The target is a DUF2218 domain-containing protein from Roseobacter. Its site is a mostly helical surface, with a few loop residues, where lysines, arginines and histidines lie among hydrophobic side chains. The binder is an antibody Fv. All structures and binding effects here, however plausible, are computed rather than measured.

Target sequence: MDMSKLTGTFATPFAAKYMTQLCKHWAHKGAAEWTDTAGSVTLPFGHLSFQATEDRLMATVTLAEGSDATTAKEVMDSHLQRFAFREGFEQMQWADTG

Starting design: VH: QVQLVQSGAEVKKPGASVKVSCKAFGYTFTNFDIHWVRQAPGQGLEWVGWIFPLINDINYAQKFQGRVTMTRDTSISTAYMELSRLRSDDTAVYYCARDHKNSNAGEIWGQGTMVTVSS VL: DIQMTQSPSSVSASVGDRVTIACRASESVDNNLNWYQQRPGKAPQLLIYAADNLDSGVPSRFSGSGSGTDFTLTINSLQPEDFATYYCQQIHLSPYTFGGGTKLEIK

Modelled complex:
Amino acid sequence: MDMSKLTGTFATPFAAKYMTQLCKHWAHKGAAEWTDTAGSVTLPFGHLSFQATEDRLMATVTLAEGSDATTAKEVMDSHLQRFAFREGFEQMQWADTG
Amino acid sequence: QVQLVQSGAEVKKPGASVKVSCKAFGYTFTNFDIHWVRQAPGQGLEWVGWIFPLINDINYAQKFQGRVTMTRDTSISTAYMELSRLRSDDTAVYYCARDHKNSNAGEIWGQGTMVTVSS
Amino acid sequence: DIQMTQSPSSVSASVGDRVTIACRASESVDNNLNWYQQRPGKAPQLLIYAADNLDSGVPSRFSGSGSGTDFTLTINSLQPEDFATYYCQQIHLSPYTFGGGTKLEIK
């Protein structure tokens, strides 16, 4: 079975700031790493990989076997809302891939 | 209305454990972090940790690592904090608090649970 | 751990006064700073999150300002119900530490 992947995007000039905030939030797991432009976090539902450019944040979620894609989207959107509320953020533009 | 209702006061001896419950009403329990914060008599506030019930993601303050266990039962919308190997300086009111939609700030607080540790 | 230092530790003021409470972090916490009010015998109540955003239902006489390491809570036109202890809290980095509190007494 191919591992399921989800890709979310958020157009923002503050992508690196939000990525860093997300990685710091989950750093207690000891599995969070980041640079100025990329980050990764491992959570129970799967692996998160971030890319931050000057104008957007991309999140790729590789779901663990048996994990629910809706849960992963909810976790990402709700946590990003905590940091991006001044921009009116509600959810990423999610694209499911096979 | 949104509220958190905590279990009643506890009196314990040093070396025992205590488990405090925090039942949520009026919102989707799994969508928000639950923080635990304590306050010794006449003292300030001390953050113990948080739990995110949806995925059971938990963060403990290092001071409590190894003695505290946070759990939840999503079927009854209830979070728990258990503190083991109690000592007299664990005497405090223990609060649960739900975070704000836009912050890890405690927006909704339980009424508090007094835990007294005395020999 | 990030230490949060509040000043003054207590203040006495009259109804109608403007009161300012300071909070200083031992390192930058950006805007990740909350303010709480705690009345005697009650749980804390959130006043301000993200340094300067009023929580729903909080009177407009409360305001917050600052970023980085230095933050201020201001109460304009103090009311009798504002008698309480006020705490700042950083949520930039775990553990999410609180300041030592400022007790506001109404003359």

Binder residues carry H: for the heavy chain or L: for the light chain, and unprefixed residues belong to the target. Numbering runs sequentially along each chain and follows no antibody scheme.

At the start, CDR-H2 lies against target His28, Phe45 and Val75, CDR-H3 reaches Arg82 and Phe85, and the light chain meets Lys24, Phe85 and Arg86.

## Step 1: H:Ile55

With H:isoleucine 55 changed to leucine, the binder is predicted to hold the target less firmly than the starting design does. In CDR-H2, the isoleucine rests against target Phe45 and Val75. The variant cannot be placed reliably, so its contacts are unknown. Leucine is similarly hydrophobic, which suggests that shape matters here.

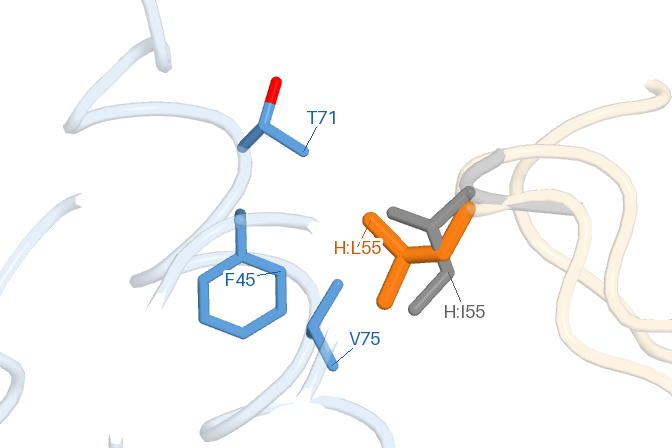
H:isoleucine 55 to leucine, overlaid on the earlier pose, with the old side chain gray, the new one orange and target Phe45, Thr71 and Val75 blue. Each close-up shows one of several predicted models, with close polar atoms joined by dashes; a bond that most other predictions lack is treated as absent in the text.

## Step 2: H:Ile58

The H:isoleucine 58 to threonine variant is a weaker predicted binder than the starting design. This CDR-H2 residue hydrogen-bonds to target His28 through its backbone, and the variant gives no trustworthy pose. Threonine offers the same backbone, so the cost may be indirect, perhaps poorer support for the loop.

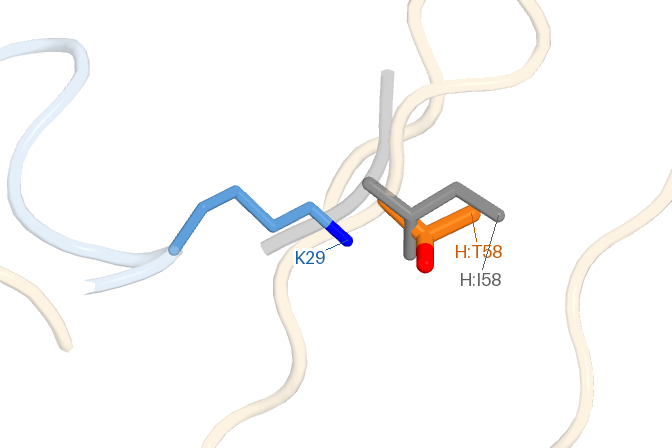
H:isoleucine 58 to threonine, with target Lys29.

## Step 3: H:Asn59 and L:Tyr96

Carrying H:asparagine 59 to glutamate and L:tyrosine 96 to lysine, the binder forms a weaker modelled interaction than the starting design. Beforehand, H:Asn59 in CDR-H2 lies against target His28, and L:Tyr96 in CDR-L3 grazes His25. The new binding geometry is uncertain, and neither added charge can be blamed separately. The starting design stays.

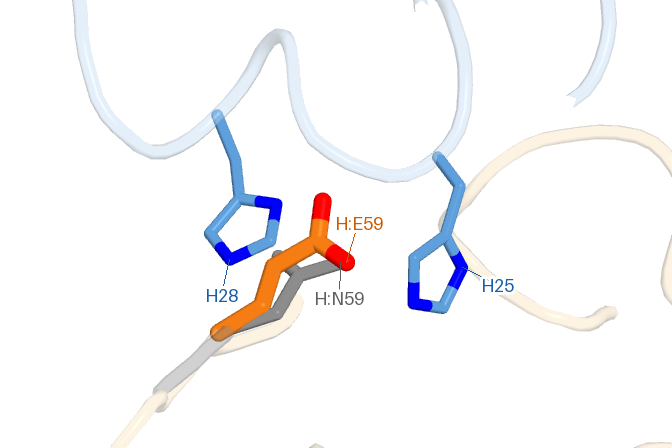
H:asparagine 59 to glutamate, with target His25 and His28.

## Step 4: L:His92

With L:histidine 92 changed to aspartate, the modelled complex seems far more tightly bound. The histidine in CDR-L3 hydrogen-bonds to target Lys24, whereas aspartate settles against that lysine and forms a salt bridge. Elsewhere, H:Asn104 gains a hydrogen bond to target His25. Pairing a negative charge with the lysine is the likeliest source of the gain, and the edit is carried forward.

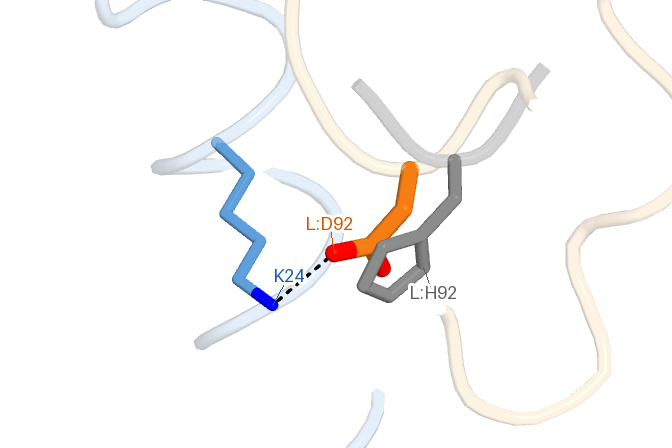
L:histidine 92 to aspartate, with target Lys24.

## Step 5: H:Ile55 and H:Asp57

With H:isoleucine 55 to tyrosine and H:aspartate 57 to glutamine, the binder is expected to hold the target far less firmly than the best design so far. The isoleucine covers target Phe45 and Val75, while the aspartate hydrogen-bonds to Trp26 and His28 and forms a salt bridge with Lys29. No dependable pose emerges afterwards. Tyrosine may crowd the hydrophobic patch, and glutamine gives up the charge, but these effects cannot be separated. Both edits are dropped.

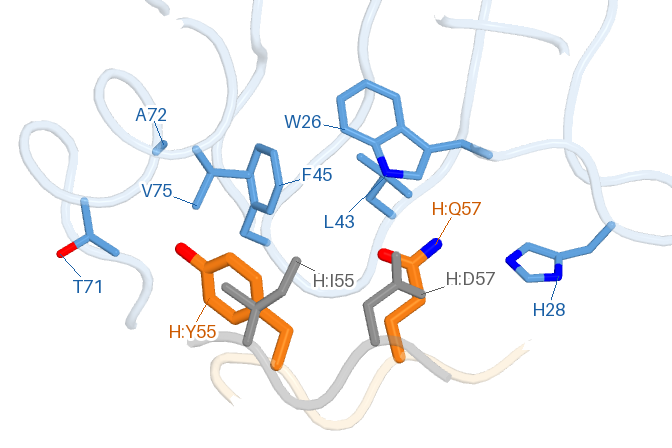
H:isoleucine 55 to tyrosine and H:aspartate 57 to glutamine, with target residues including Trp26, His28, Phe45 and Val75.

## Step 6: H:Ile58

The H:isoleucine 58 to leucine variant is computed to be a weaker binder than the best design so far. The backbone hydrogen bond to target His28 survives, so the contacts do not explain the loss. Isoleucine stays, having outranked both a polar and a hydrophobic replacement.

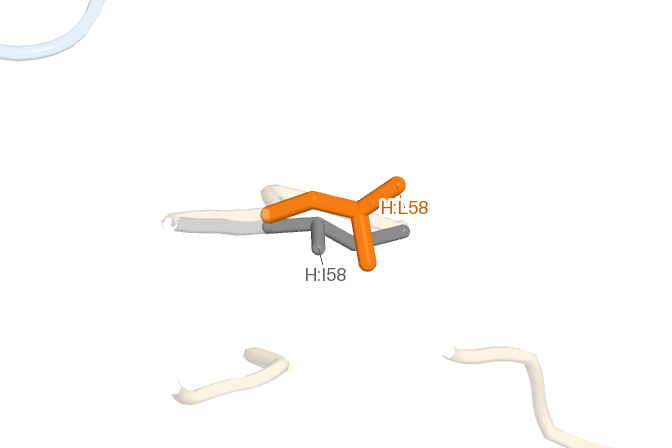
H:isoleucine 58 to leucine, with no target residue near enough to draw.

## Step 7: H:Asn102

Carrying H:asparagine 102 to arginine, the binder forms a predicted interaction that roughly matches that of the best design so far. Either side chain at this CDR-H3 position leans on target Phe85, and the added charge finds no salt-bridge partner. The asparagine is retained.

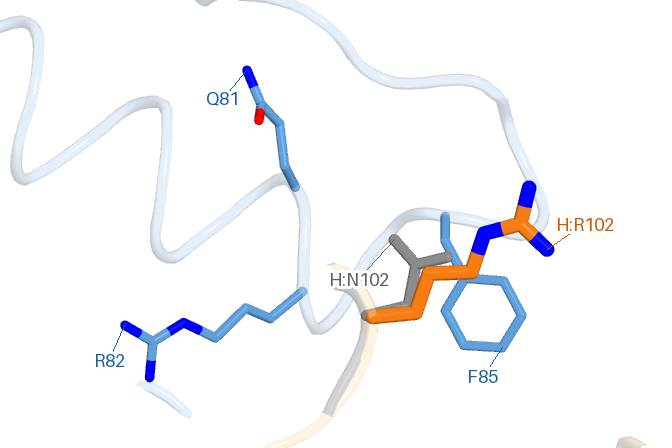
H:asparagine 102 to arginine, with target Gln81, Arg82 and Phe85.

## Step 8: H:Asn104

With H:asparagine 104 changed to phenylalanine, the computed complex seems more tightly bound. The asparagine in CDR-H3 hydrogen-bonds to target His25 and Arg82. The ring instead nestles among His25, His79, Arg82 and Phe83, while H:Asp33 loses its salt bridge to Arg82. Filling this largely aromatic pocket apparently outweighs the lost polar contacts. The edit joins the best design so far.

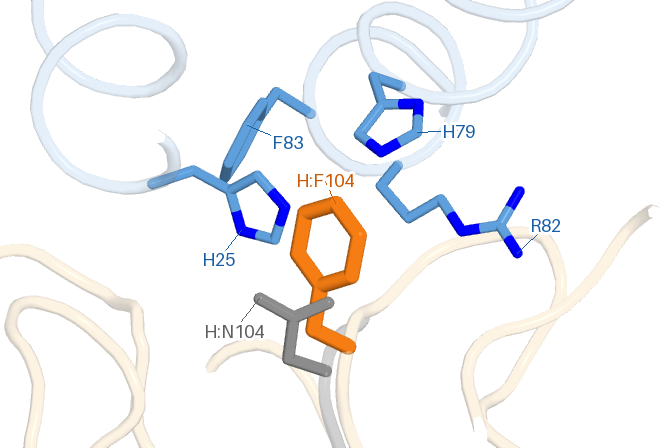
H:asparagine 104 to phenylalanine, with target His25, His79, Arg82 and Phe83.

## Step 9: H:Asn31

With H:asparagine 31 changed to lysine, the binder is predicted to hold the target about as firmly. This CDR-H1 position exchanges a backbone hydrogen bond to target Arg82 for a salt bridge with Glu74. The trade appears even, so a new salt bridge need not mean a better design. The edit is not kept.

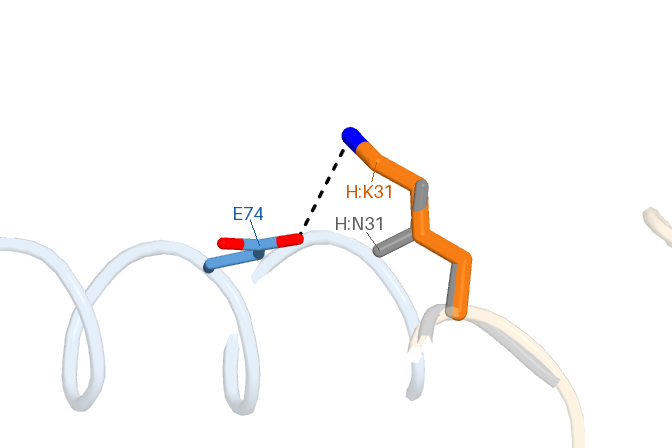
H:asparagine 31 to lysine, with target Glu74.

## Step 10: H:Phe32

The H:phenylalanine 32 to isoleucine variant is a weaker predicted binder than the best design so far. Both side chains in CDR-H1 only brush target Arg82, but other contacts shift. H:Asn31 and H:Leu54 pick up target Glu74, H:Asp33 regains its salt bridge to Arg82, and H:Phe52 loses Val75. The ring may help organize the neighbouring loops, though the contacts alone do not settle the cause. Phenylalanine stays.

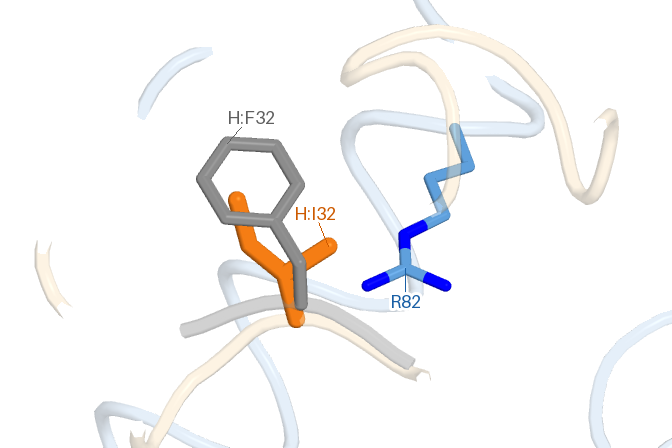
H:phenylalanine 32 to isoleucine, with target Arg82.

## Step 11: L:Leu93

Carrying L:leucine 93 to glutamate, the binder forms a modelled interaction on a par with that of the best design so far. The leucine in CDR-L3 lies against target Lys24, while glutamate makes no lasting target contact. With L:Asp92 already paired to that lysine, a second acid may have little to add. Leucine is retained.

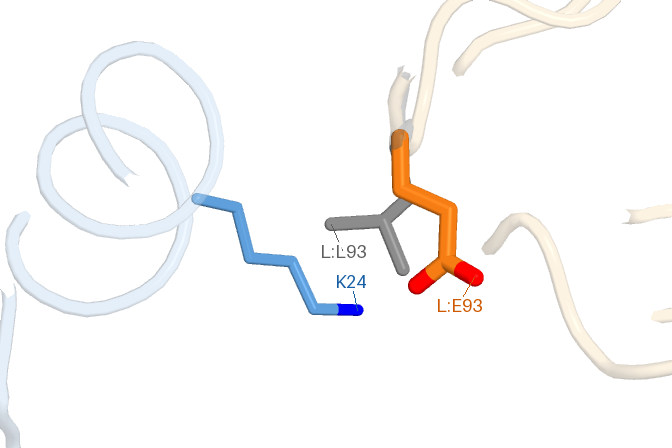
L:leucine 93 to glutamate, with target Lys24.

## Step 12: L:Asn32 and L:Asn53

With L:asparagine 32 to glutamine and L:asparagine 53 to valine, the predicted complex seems more tightly bound. In CDR-L1, L:Asn32 scarcely reaches target Gln21 and Phe83, whereas the longer glutamine sits against Phe83. In CDR-L2, valine keeps the contact with target Phe85 and makes it with a nonpolar side chain. Either edit could improve packing against these rings, and neither is tested alone. Both are carried forward.

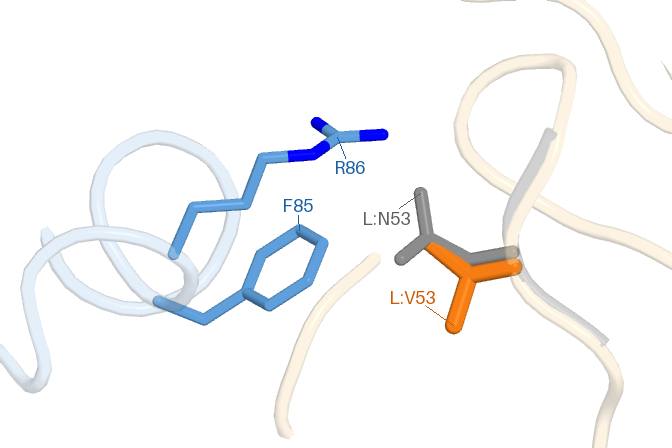
L:asparagine 53 to valine, with target Phe85 and Arg86.

## Step 13: H:Phe32

With H:phenylalanine 32 changed to tyrosine, the binder is expected to hold the target about as firmly. Each ring makes only glancing contact with target Arg82. Set beside the loss with isoleucine, this suggests that the position prefers an aromatic residue and is indifferent to the hydroxyl. The edit is not adopted.

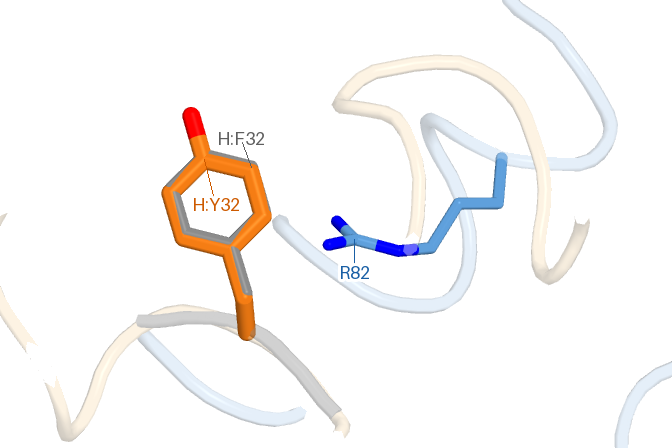
H:phenylalanine 32 to tyrosine, with target Arg82.

## Step 14: H:Phe52

The H:phenylalanine 52 to glutamine variant is much the same as the best design so far in predicted binding. The CDR-H2 ring rests on target Val75 and His79, while glutamine just reaches His79. The contacts do not explain why losing this packing costs so little. Phenylalanine remains.

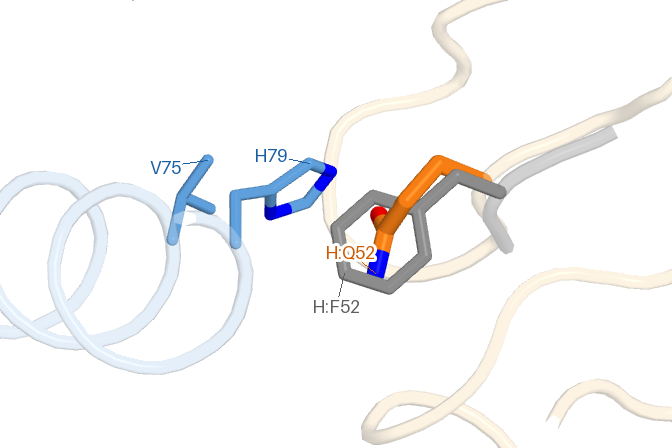
H:phenylalanine 52 to glutamine, with target Val75 and His79.

## Step 15: L:Asn31

Carrying L:asparagine 31 to leucine, the binder forms a computed interaction about equal to that of the best design so far. The asparagine in CDR-L1 skims target Gln21 and Arg86, and leucine skims only Arg86. The position is probably too peripheral for added hydrophobicity to help, and it stays as asparagine.

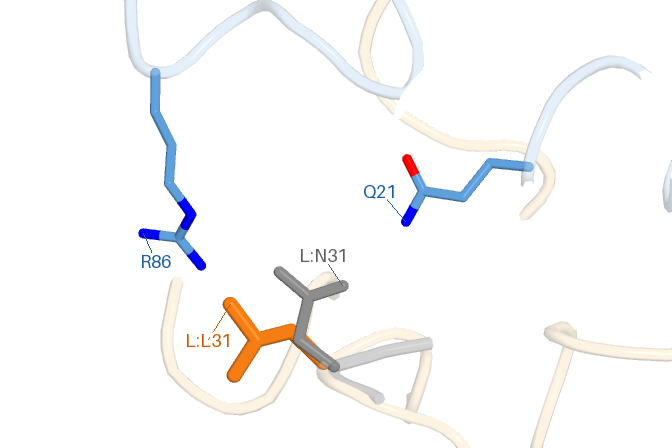
L:asparagine 31 to leucine, with target Gln21 and Arg86.

## Step 16: L:Tyr49

With L:tyrosine 49 changed to isoleucine, the modelled complex seems about as tightly bound. This framework tyrosine presses against target Phe85, which isoleucine hardly reaches. L:Ala50, L:Val53 and H:Asn102 also meet that ring and may cover it well enough. The tyrosine is kept.

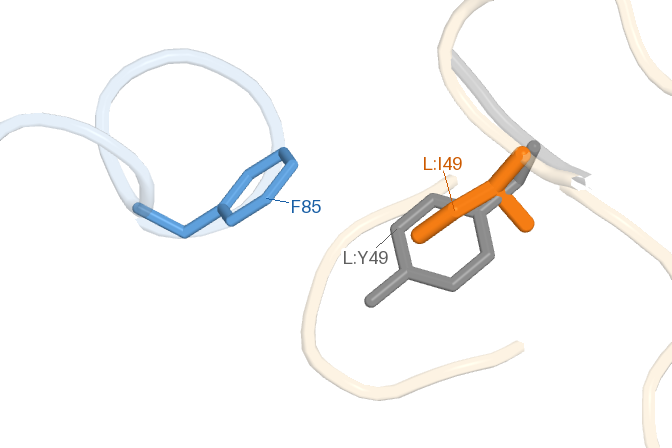
L:tyrosine 49 to isoleucine, with target Phe85.

## Step 17: H:Phe104

With H:phenylalanine 104 changed to aspartate, the binder is predicted to hold the target far less firmly. Packing against target His25, His79, Arg82 and Phe83 disappears, and aspartate finds no stable partner. H:His100 loses its backbone hydrogen bond to Arg82, although H:Asp33 recovers its salt bridge there. Despite the arginine, this pocket appears to favor nonpolar bulk over a small acid that is costly to bury. Phenylalanine stays.

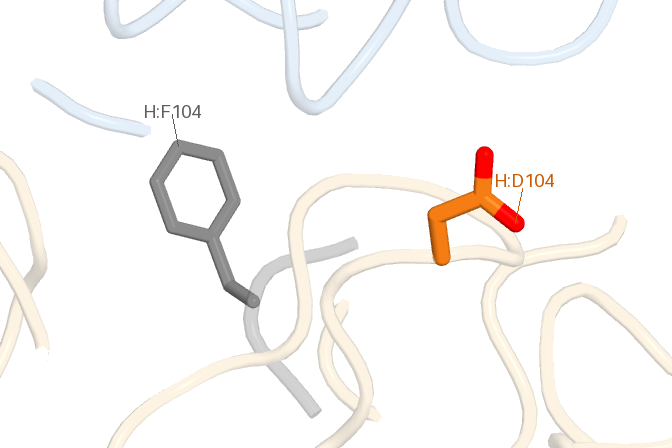
H:phenylalanine 104 to aspartate, with the old binder overlaid on the new pose and no target residue near enough to draw.

## Step 18: H:Ile55

The H:isoleucine 55 to serine variant is a weaker predicted binder than the best design so far. Isoleucine by now fits against target Pro44, Phe45 and Val75, all of which serine only grazes. Elsewhere, H:Asp57 gains contact with Pro44 and H:Asn31 a backbone hydrogen bond to Arg82, while L:Ala50 loses its own to Arg86. Serine probably leaves the patch underfilled, and the earlier loss with leucine suggests that shape counts as well as size. The edit is dropped.

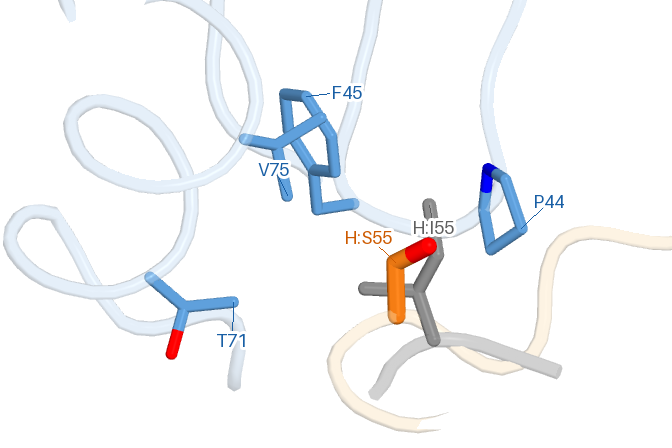
H:isoleucine 55 to serine, with target Pro44, Phe45, Thr71 and Val75.

## The resulting design

The best design overall comes from step 12. It carries L:histidine 92 to aspartate, H:asparagine 104 to phenylalanine, L:asparagine 32 to glutamine and L:asparagine 53 to valine. Its predicted binding is far better than that of the start, and its interface is modelled with confidence.

Final design: VH: QVQLVQSGAEVKKPGASVKVSCKAFGYTFTNFDIHWVRQAPGQGLEWVGWIFPLINDINYAQKFQGRVTMTRDTSISTAYMELSRLRSDDTAVYYCARDHKNSFAGEIWGQGTMVTVSS VL: DIQMTQSPSSVSASVGDRVTIACRASESVDNQLNWYQQRPGKAPQLLIYAADVLDSGVPSRFSGSGSGTDFTLTINSLQPEDFATYYCQQIDLSPYTFGGGTKLEIK

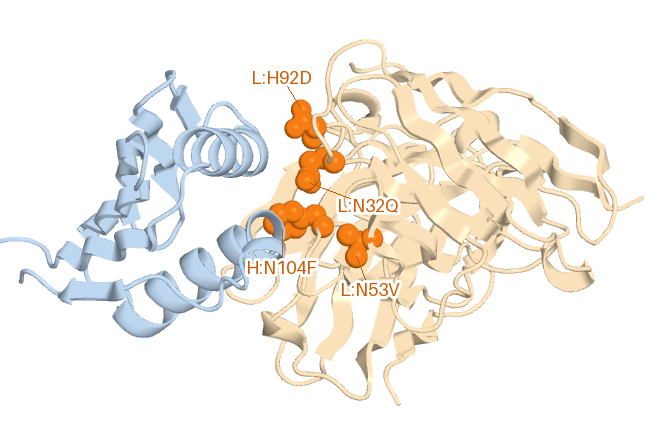
The whole final complex, with the target pale blue, the binder pale orange and the side chains that differ from the start as orange spheres.

## What the target wants

The predictions most clearly favor an acid at L:92 to pair with target Lys24, and a hydrophobic ring at H:104 among His25, His79, Arg82 and Phe83. They also favor isoleucine at H:55 against Pro44, Phe45 and Val75. L:Gln32 and L:Val53, facing Phe83 and Phe85, are supported as a pair.

Around this packing, the modelled interface matches acids to the target's basic residues: L:Asp30 to Lys17, L:Asp52 to Arg86 and H:Asp99 to Arg82. H:Asp57 hydrogen-bonds to Trp26 and His28. None of these acids is tested on its own. Isoleucine at H:58 and an aromatic residue at H:32 are preferred too, possibly as loop support. H:31, H:52, H:102, L:31, L:49 and L:93 each tolerate the one replacement tried, without gain.

The predictions argue against aspartate at H:104, leucine or serine at H:55, threonine or leucine at H:58, and isoleucine at H:32. They also disfavor H:Tyr55 combined with H:Gln57, and H:Glu59 combined with L:Lys96. Overall, they favor well-fitted nonpolar side chains on the target's hydrophobic patches, with acids placed where they can reach a basic partner without displacing that packing.